# Binder substitutions against a Spirosomataceae universal stress protein

The target was a nucleotide-binding universal stress protein of the UspA family, from Spirosomataceae.

Target sequence: MTKTILVPIDFSVASLNTLKIALEPYSEEPIEVILMYSEYLDDSITELLFHTSNKTVSNLITPDFKDALEIIINRFDGKIKCLHIETFHGHNQNALRTFLEANHVDEIYIPSNYQLKTPKKTFSPIPLIRKSNYHIIEVNIETDFELTIQEQIFSLFN

Starting minibinder sequence: MSEEERERLRREDRAELERKLREVIEYAKTDPEFKRSAGAVASIFPGLGPPTAEEKLQIIGILYRRYREAQRRRQ

Structure prediction before any mutation:
Amino acid sequence: MTKTILVPIDFSVASLNTLKIALEPYSEEPIEVILMYSEYLDDSITELLFHTSNKTVSNLITPDFKDALEIIINRFDGKIKCLHIETFHGHNQNALRTFLEANHVDEIYIPSNYQLKTPKKTFSPIPLIRKSNYHIIEVNIETDFELTIQEQIFSLFN
Amino acid sequence: MSEEERERLRREDRAELERKLREVIEYAKTDPEFKRSAGAVASIFPGLGPPTAEEKLQIIGILYRRYREAQRRRQ
Repeated sequence: MTKTILVPIDFSVASLNTLKIALEPYSEEPIEVILMYSEYLDDSITELLFHTSNKTVSNLITPDFKDALEIIINRFDGKIKCLHIETFHGHNQNALRTFLEANHVDEIYIPSNYQLKTPKKTFSPIPLIRKSNYHIIEVNIETDFELTIQEQIFSLFN
Repeated sequence: MSEEERERLRREDRAELERKLREVIEYAKTDPEFKRSAGAVASIFPGLGPPTAEEKLQIIGILYRRYREAQRRRQ
């Protein structure tokens, strides 16, 4: 029986730190991963017609996010059965429950010290997740690294 | 193919990767947008431990591809 975990993202590389930590416990059995992006839908008929396209997610994937995700997937090769990026559109408990049930989510990992970026038309799902009665695992993200970008790159190659 | 030939090809590959890394680092000194992007990729490793040899190859490949793309935009 395959376990499914959910990790909320904002398409920045920083939001993937939760995923990399969440994957560490799963060494023996492949798992399914749902990366959840949370946005409001506009009520306009025009927005509804154009939001039926899968192109919305692909337009949000930056080269930095894509590259970071590929590195994580390769680090955990054999641990990830499949990974999906899904958009959550409701911002209430009923919508979240429906989303979690539809994706067969077993556990949810959330960051304790990273605030998801919420640009226009997006929201943080964290308050809804905390009230969901699902198994929630909070992870602490190391963010106090003061090396210059050049020193960070050099440290990878020593 | 003999094991000696395999080892020679590995040495040639490492030298090429080191050259690519030096080019990327020198370019990053001149392009702030590229420098920020390269740093974002590096930022996922705190907490995971050092990259494996295979991951180092992947990172160099990513950074060099972006470096070549950045150069094309300037021309």

All structures and binding outcomes here were predicted by computation, and none was measured in an assay.

## Binder helices 3 and 4 and their connecting loop

The A42L+E55D variant's affinity for the target was estimated to be higher than that of the starting design, which could not be placed reliably on the target. Leu42, in binder helix 3, rested against target Gln152, while Asp55, in helix 4, formed a salt bridge with target Arg75. Leucine offers more packing surface than alanine, and aspartate holds glutamate's charge on a shorter arm. Either could have helped, and both were carried forward.

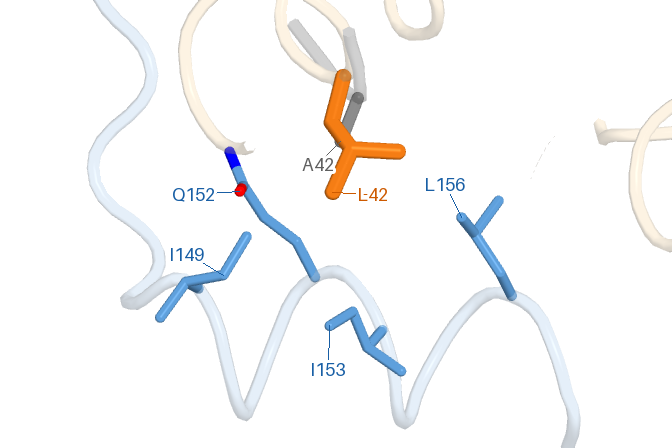
A42L is shown with the old side chain in gray, the new one in orange, and target Ile149, Gln152, Ile153 and Leu156 in blue. Here and below, any dashes link polar atoms that lie close in one sampled model; only those that persist from model to model count as bonds in the text.

L48R+Q58R was evaluated against this new best design, and the prediction was strongly unfavorable. Binder Leu48, in the loop, had lain against target Lys20, Arg75 and Phe76, and binder Gln58, in helix 4, had contacted target Ile71 and hydrogen-bonded to Asn74. The variant had no dependable binding mode. Extra positive charge near the target's lysine and arginine may have been repelled.

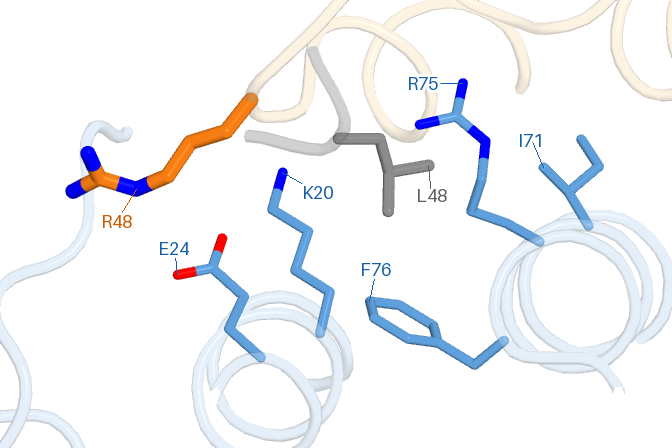
L48R is laid onto the earlier design's pose, near target Lys20, Glu24, Arg75 and Phe76.

With K56A, predicted binding weakened. Lys56 in binder helix 4 had leaned on target Phe157, whereas alanine touched Leu156. Binder Arg14 picked up contacts with target Phe157, but binder Leu42 and Leu63 lost theirs with target Gln152 and Ile153, respectively. Lysine's long hydrocarbon stem probably supplied packing that a methyl group could not, and it was retained.

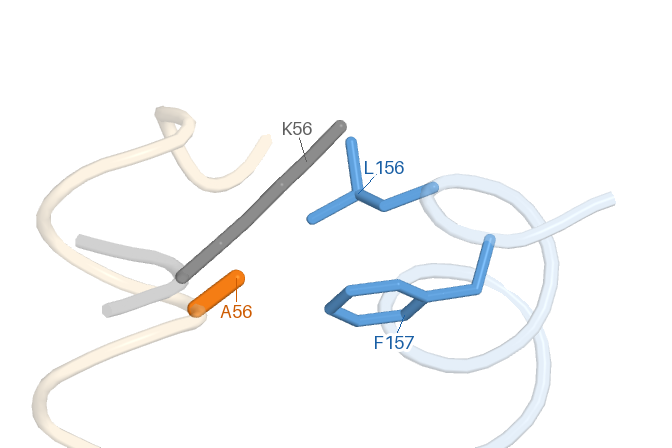
K56A is shown beside target Leu156 and Phe157.

Due to G49Q+D55W, the modelled interaction was severely undermined. Gly49 in the binder loop had only grazed target Arg75, while binder Asp55 had formed a salt bridge with it. No convincing complex emerged afterward. Trading a small acid for a bulky, neutral ring was a plausible cause, although glutamine might also have disturbed the loop.

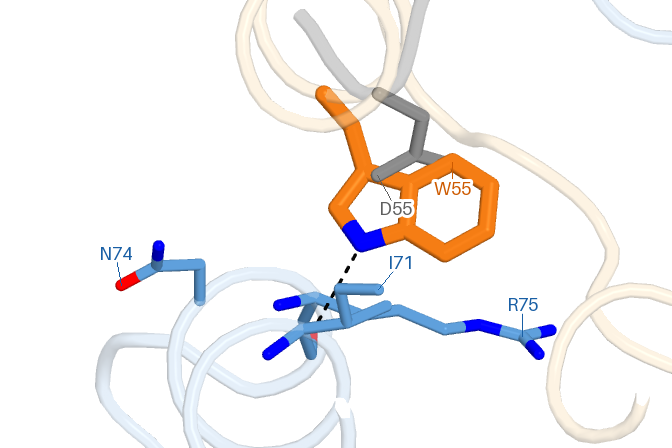
D55W is shown with target Ile71, Asn74 and Arg75.

The S37T+I60L variant's affinity was estimated to be lower than that of the best design so far. Ser37 in binder helix 3 had hydrogen-bonded to target Asp64, and threonine touched that residue without making the bond. Binder Arg36 also lost its salt bridge to the same aspartate. In binder helix 4, Leu60 still reached target Phe157, as isoleucine had. This pointed toward the lost polar contacts, without ruling out a cost from leucine's different shape.

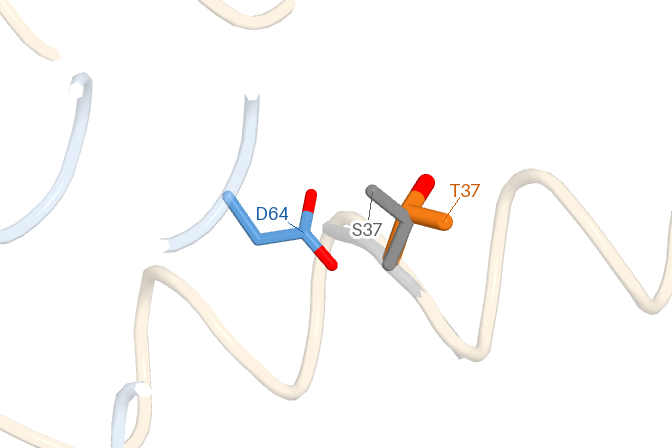
S37T is shown next to target Asp64.

D13S+G49P was assessed for its effect on binding, and the prediction was favorable. Binder position 13 made no lasting target contact as either residue. Where Gly49 had only brushed target Arg75, Pro49 made a backbone hydrogen bond to it and sat against target Phe76. Binder Phe45 and Gly47 gained backbone bonds to the same arginine, while binder Leu48 gave one up. Proline restricts the backbone and may have held the loop in a suitable shape, though its effect was not isolated. Both substitutions joined A42L+E55D in the best design so far.

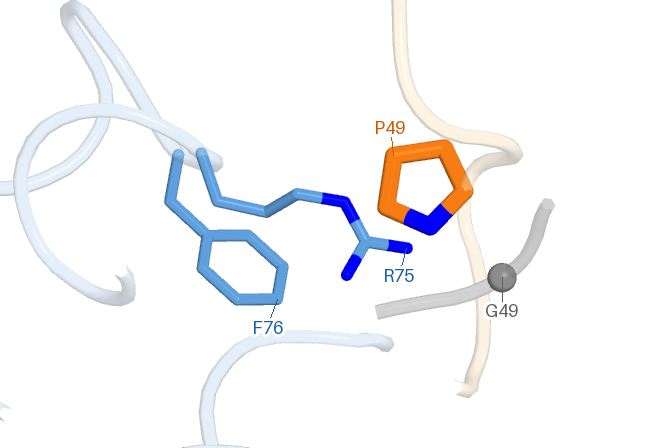
G49P is shown near target Arg75 and Phe76, with the old binder laid onto the new pose.

## Binder side chains facing the target's helices

With I44L, computed binding weakened. Ile44 in binder helix 3 had nestled among target Leu16, Asn17, Ala68, Ile71 and Ile72, with a backbone hydrogen bond to Lys20. Leucine kept only Ala68 and Ile72 from that group, its backbone bonded to target Arg75 instead, and the binder shifted. These side chains are equal in size but branch at different carbons, so the site appeared to select for shape as well as hydrophobicity.

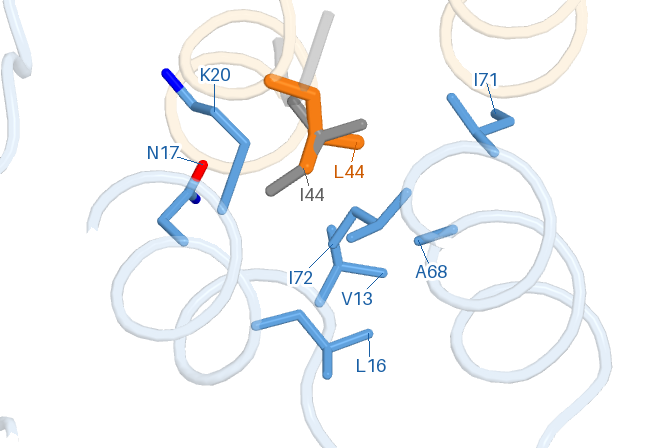
I44L is shown among target Leu16, Asn17, Lys20, Ala68, Ile71 and Ile72.

Due to L42A+P49G, which restored two starting residues, the predicted interaction was greatly weakened. Binder Leu42 had contacted target Ile149 and Gln152, but alanine scarcely reached Gln152. Glycine lost proline's contact with target Phe76, and the backbone bonds from binder positions 45, 47 and 49 to target Arg75 disappeared, although binder Leu48 regained its own. This supported the value of Leu42 and Pro49 as a pair, without showing which mattered more.

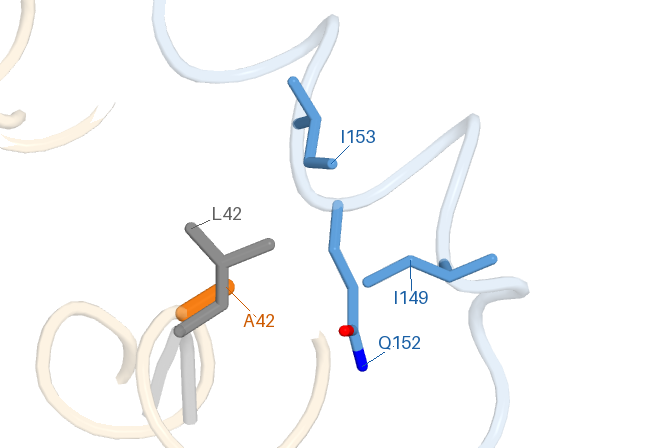
L42A is shown beside target Ile149, Gln152 and Ile153.

The L48V+I60E variant's affinity was estimated to be far below that of the best design so far, and its position on the target was uncertain. By then, binder Leu48 made only glancing contact with target Glu24, Arg75 and Phe76, while binder Ile60 rested on target Phe157. A carboxylate is a poor replacement for a hydrocarbon against an aromatic ring, which could explain the loss, but valine may have contributed.

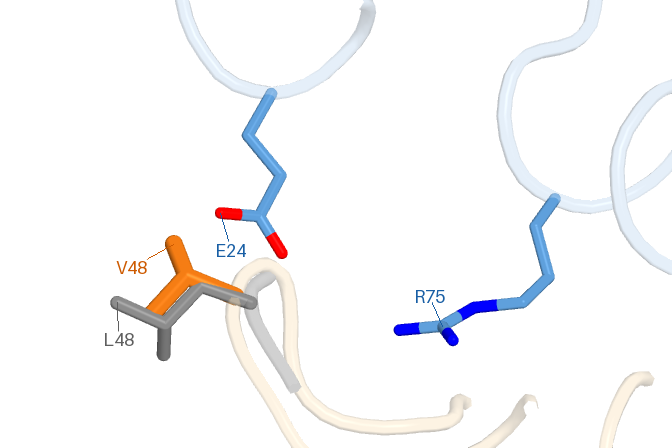
L48V is shown near target Glu24 and Arg75.

L48V+D55L was evaluated next, and the computed verdict was strongly unfavorable. Again, no reliable arrangement was found. Binder Asp55 had both lain against target Arg75 and paired with its charge, and leucine cannot form that salt bridge. Because this variant shared L48V with the previous one, however, a poorly tolerated valine in the loop could also account for both results.

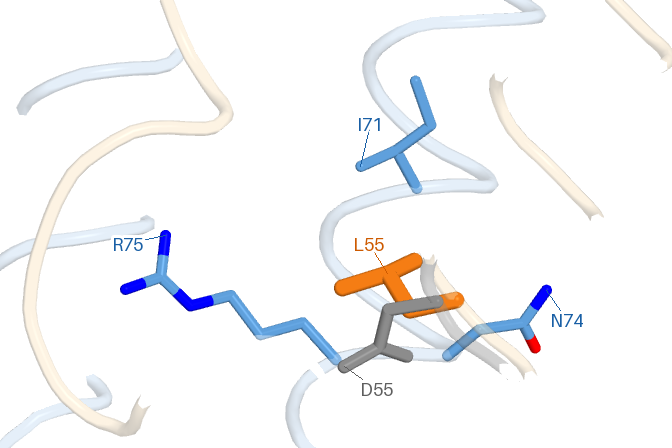
D55L is shown with target Ile71, Asn74 and Arg75.

With R66E, predicted binding weakened sharply. Arg66 in binder helix 4 had formed salt bridges with target Asp64 and Asp67, and the glutamate variant could not be placed with confidence. As a lone substitution, this was clearer evidence about charge: attraction to the target's acidic patch had most likely become repulsion.

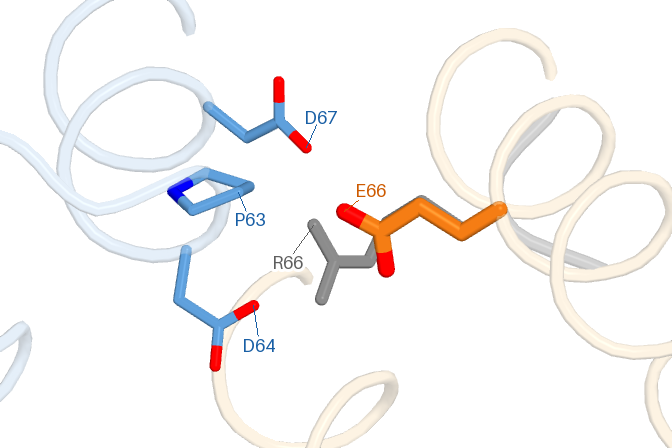
R66E is laid onto the earlier design's pose, beside target Pro63, Asp64 and Asp67.

Due to I44K, the modelled interaction was badly undermined, leaving no well-defined complex. Binder Ile44 had occupied a largely nonpolar site that included target Leu16, Ala68, Ile71 and Ile72. A lysine there would probably have to shed water from its charged tip with little compensation, close to the like charge of target Lys20.

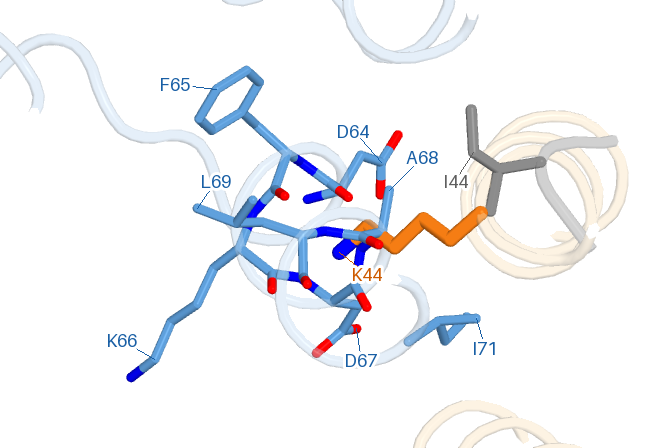
I44K is laid onto the earlier design's pose, with target Asp64, Asp67, Ala68 and Ile71 among the residues drawn.

The I44L+I60V variant's estimated affinity was much lower than that of the best design so far. Binder Leu44 again kept only target Ala68 and Ile72 as packing partners, and the shorter Val60 lost steady contact with target Phe157. Binder Ser37 and Val41 also lost their hold on target Asp64. Since I44L alone had cost less, shortening position 60 appeared to add to the damage, at least alongside Leu44.

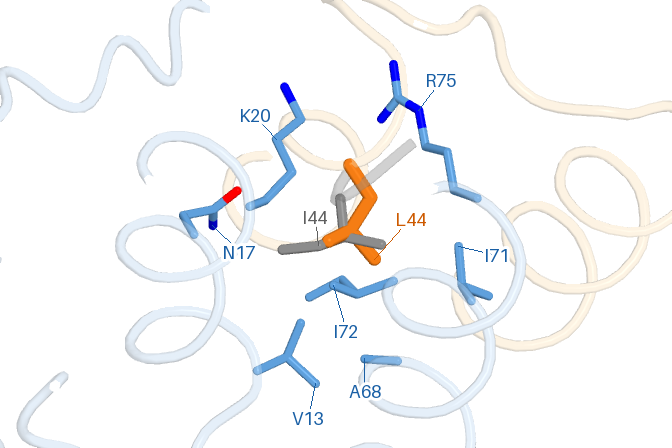
I44L is shown with target Val13, Asn17, Lys20, Ala68, Ile71, Ile72 and Arg75.

## The target's edge at Ile149 and the face of binder helix 4

G39E was evaluated for its effect on binding, and the prediction was favorable. Gly39 in binder helix 3 had hardly reached target Gln152. Glutamate extended to target Ile149, lying against it and hydrogen-bonding to its backbone. Elsewhere, binder Pro49, Gln58 and Ile59 gained contacts with target Arg75, Ile71 and Leu156, respectively. Target Ile149 sits where a loop enters a helix, and such places often expose backbone NH groups, which may be why a carboxylate suited it. G39E was carried forward.

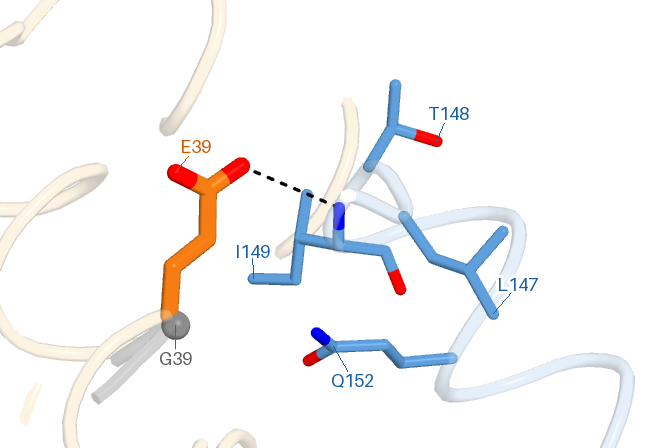
G39E is shown beside target Leu147, Thr148, Ile149 and Gln152.

With I59A+R66Q, expected binding fell steeply. Binder Ile59 had packed against target Leu156, which alanine only skimmed. Binder Gln66 could still hydrogen-bond to target Asp64, but arginine's salt bridges to Asp64 and Asp67 were gone. Helix 4 thus lost nonpolar contact and charge pairing together. The result agreed with R66E in suggesting a need for positive charge, though the two costs could not be separated.

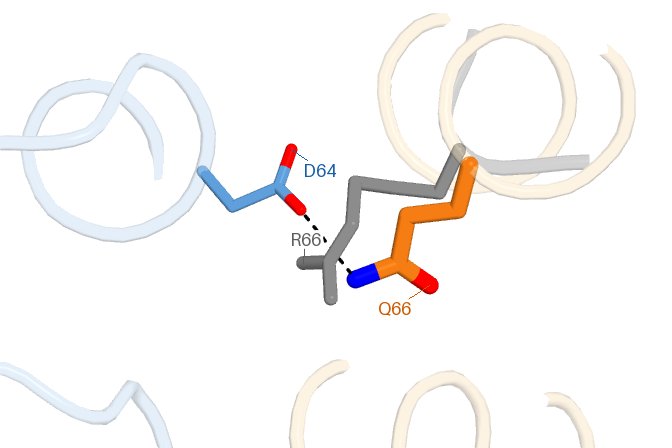
R66Q is shown next to target Asp64, with the old binder laid onto the new pose.

Due to Q58L, the predicted interaction was reinforced. Binder Gln58 had contacted target Ile71 and Asn74 and hydrogen-bonded to the latter. Leucine gave up the bond, kept both neighbors and added target Glu70. An exposed hydrogen bond competes with water and may be worth little, so covering Ile71 and the carbon portions of its polar neighbors was plausibly the better trade. Q58L was kept, even though binder Leu42 and Pro49 lost packing against target Ile149 and Arg75, respectively.

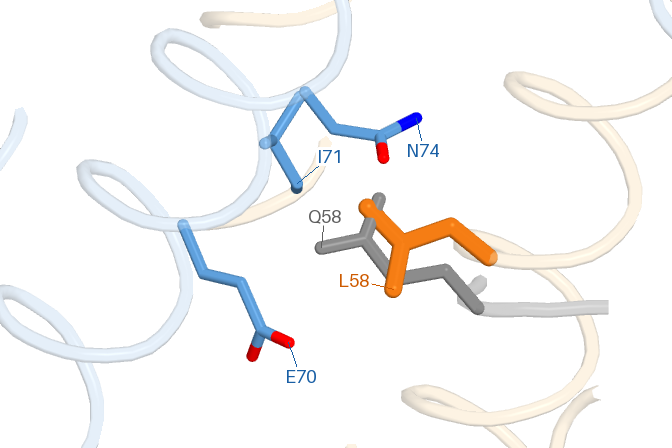
Q58L is shown with target Glu70, Ile71 and Asn74.

The E39H variant's affinity was estimated to be far lower than that of the best design so far. Binder Glu39 had lain along target Thr148 and Ile149 and bonded to the Ile149 backbone. Histidine still touched Ile149, but lost Thr148 and bonded to the backbone of target Leu147 instead. These modest changes did not fully explain so large a drop, though glutamate's charge and bonding geometry may have mattered.

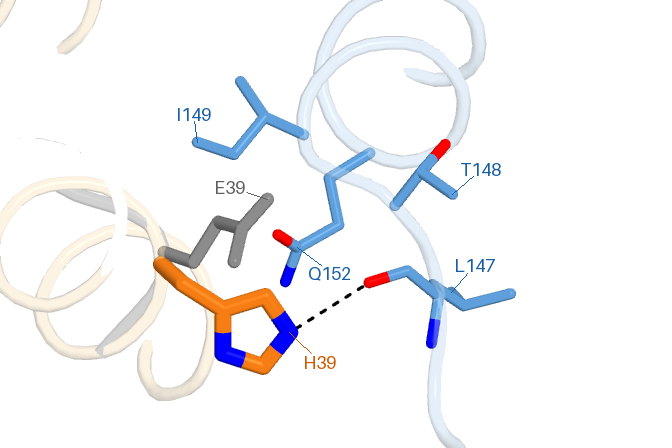
E39H is shown beside target Leu147, Thr148, Ile149 and Gln152.

## The whole interface

The best design overall was D13S+G39E+A42L+G49P+E55D+Q58L. It had a confidently modelled interface and was predicted to bind far better than the starting design.

Final sequence: MSEEERERLRRESRAELERKLREVIEYAKTDPEFKRSAEAVLSIFPGLPPPTAEDKLLIIGILYRRYREAQRRRQ

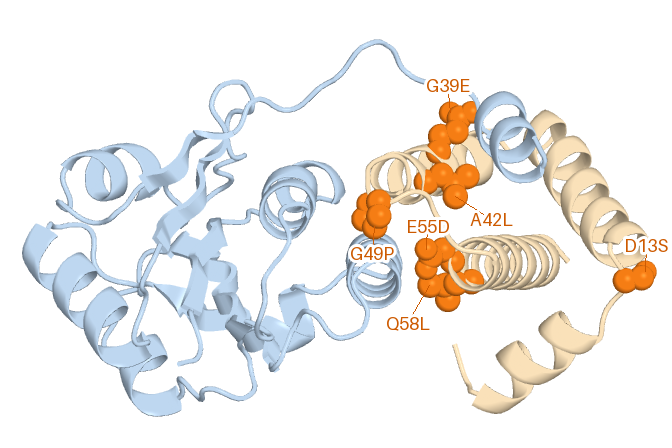
The final complex is shown with the target in pale blue, the binder in pale orange, and the side chains that differ from the start as orange spheres.

The predictions favored well-fitted nonpolar side chains, most clearly binder Ile44 in the site around target Leu16, Ala68, Ile71 and Ile72. Leucine at binder position 58 suited the surface by target Ile71. Binder Leu42, Ile59, Ile60 and the long side chain of Lys56 covered the target helix bearing Gln152, Leu156 and Phe157, although only Lys56 among these was changed alone.

Around that packing, they favored matched polar groups: binder Arg66 against target Asp64 and Asp67, and binder Glu39 at the backbone of target Ile149. Paired substitutions also supported binder Asp55 and a Pro49 loop around target Arg75, and binder Ser37 as a hydrogen-bond partner for target Asp64.

The changes to avoid, by these predictions, were lysine or even leucine at binder position 44, an acid at 66, alanine at 56 and histidine at 39. With less certainty, they also argued against removing the acid at 55, shortening 59 or 60, adding charge at 58 or 60, and replacing Leu48.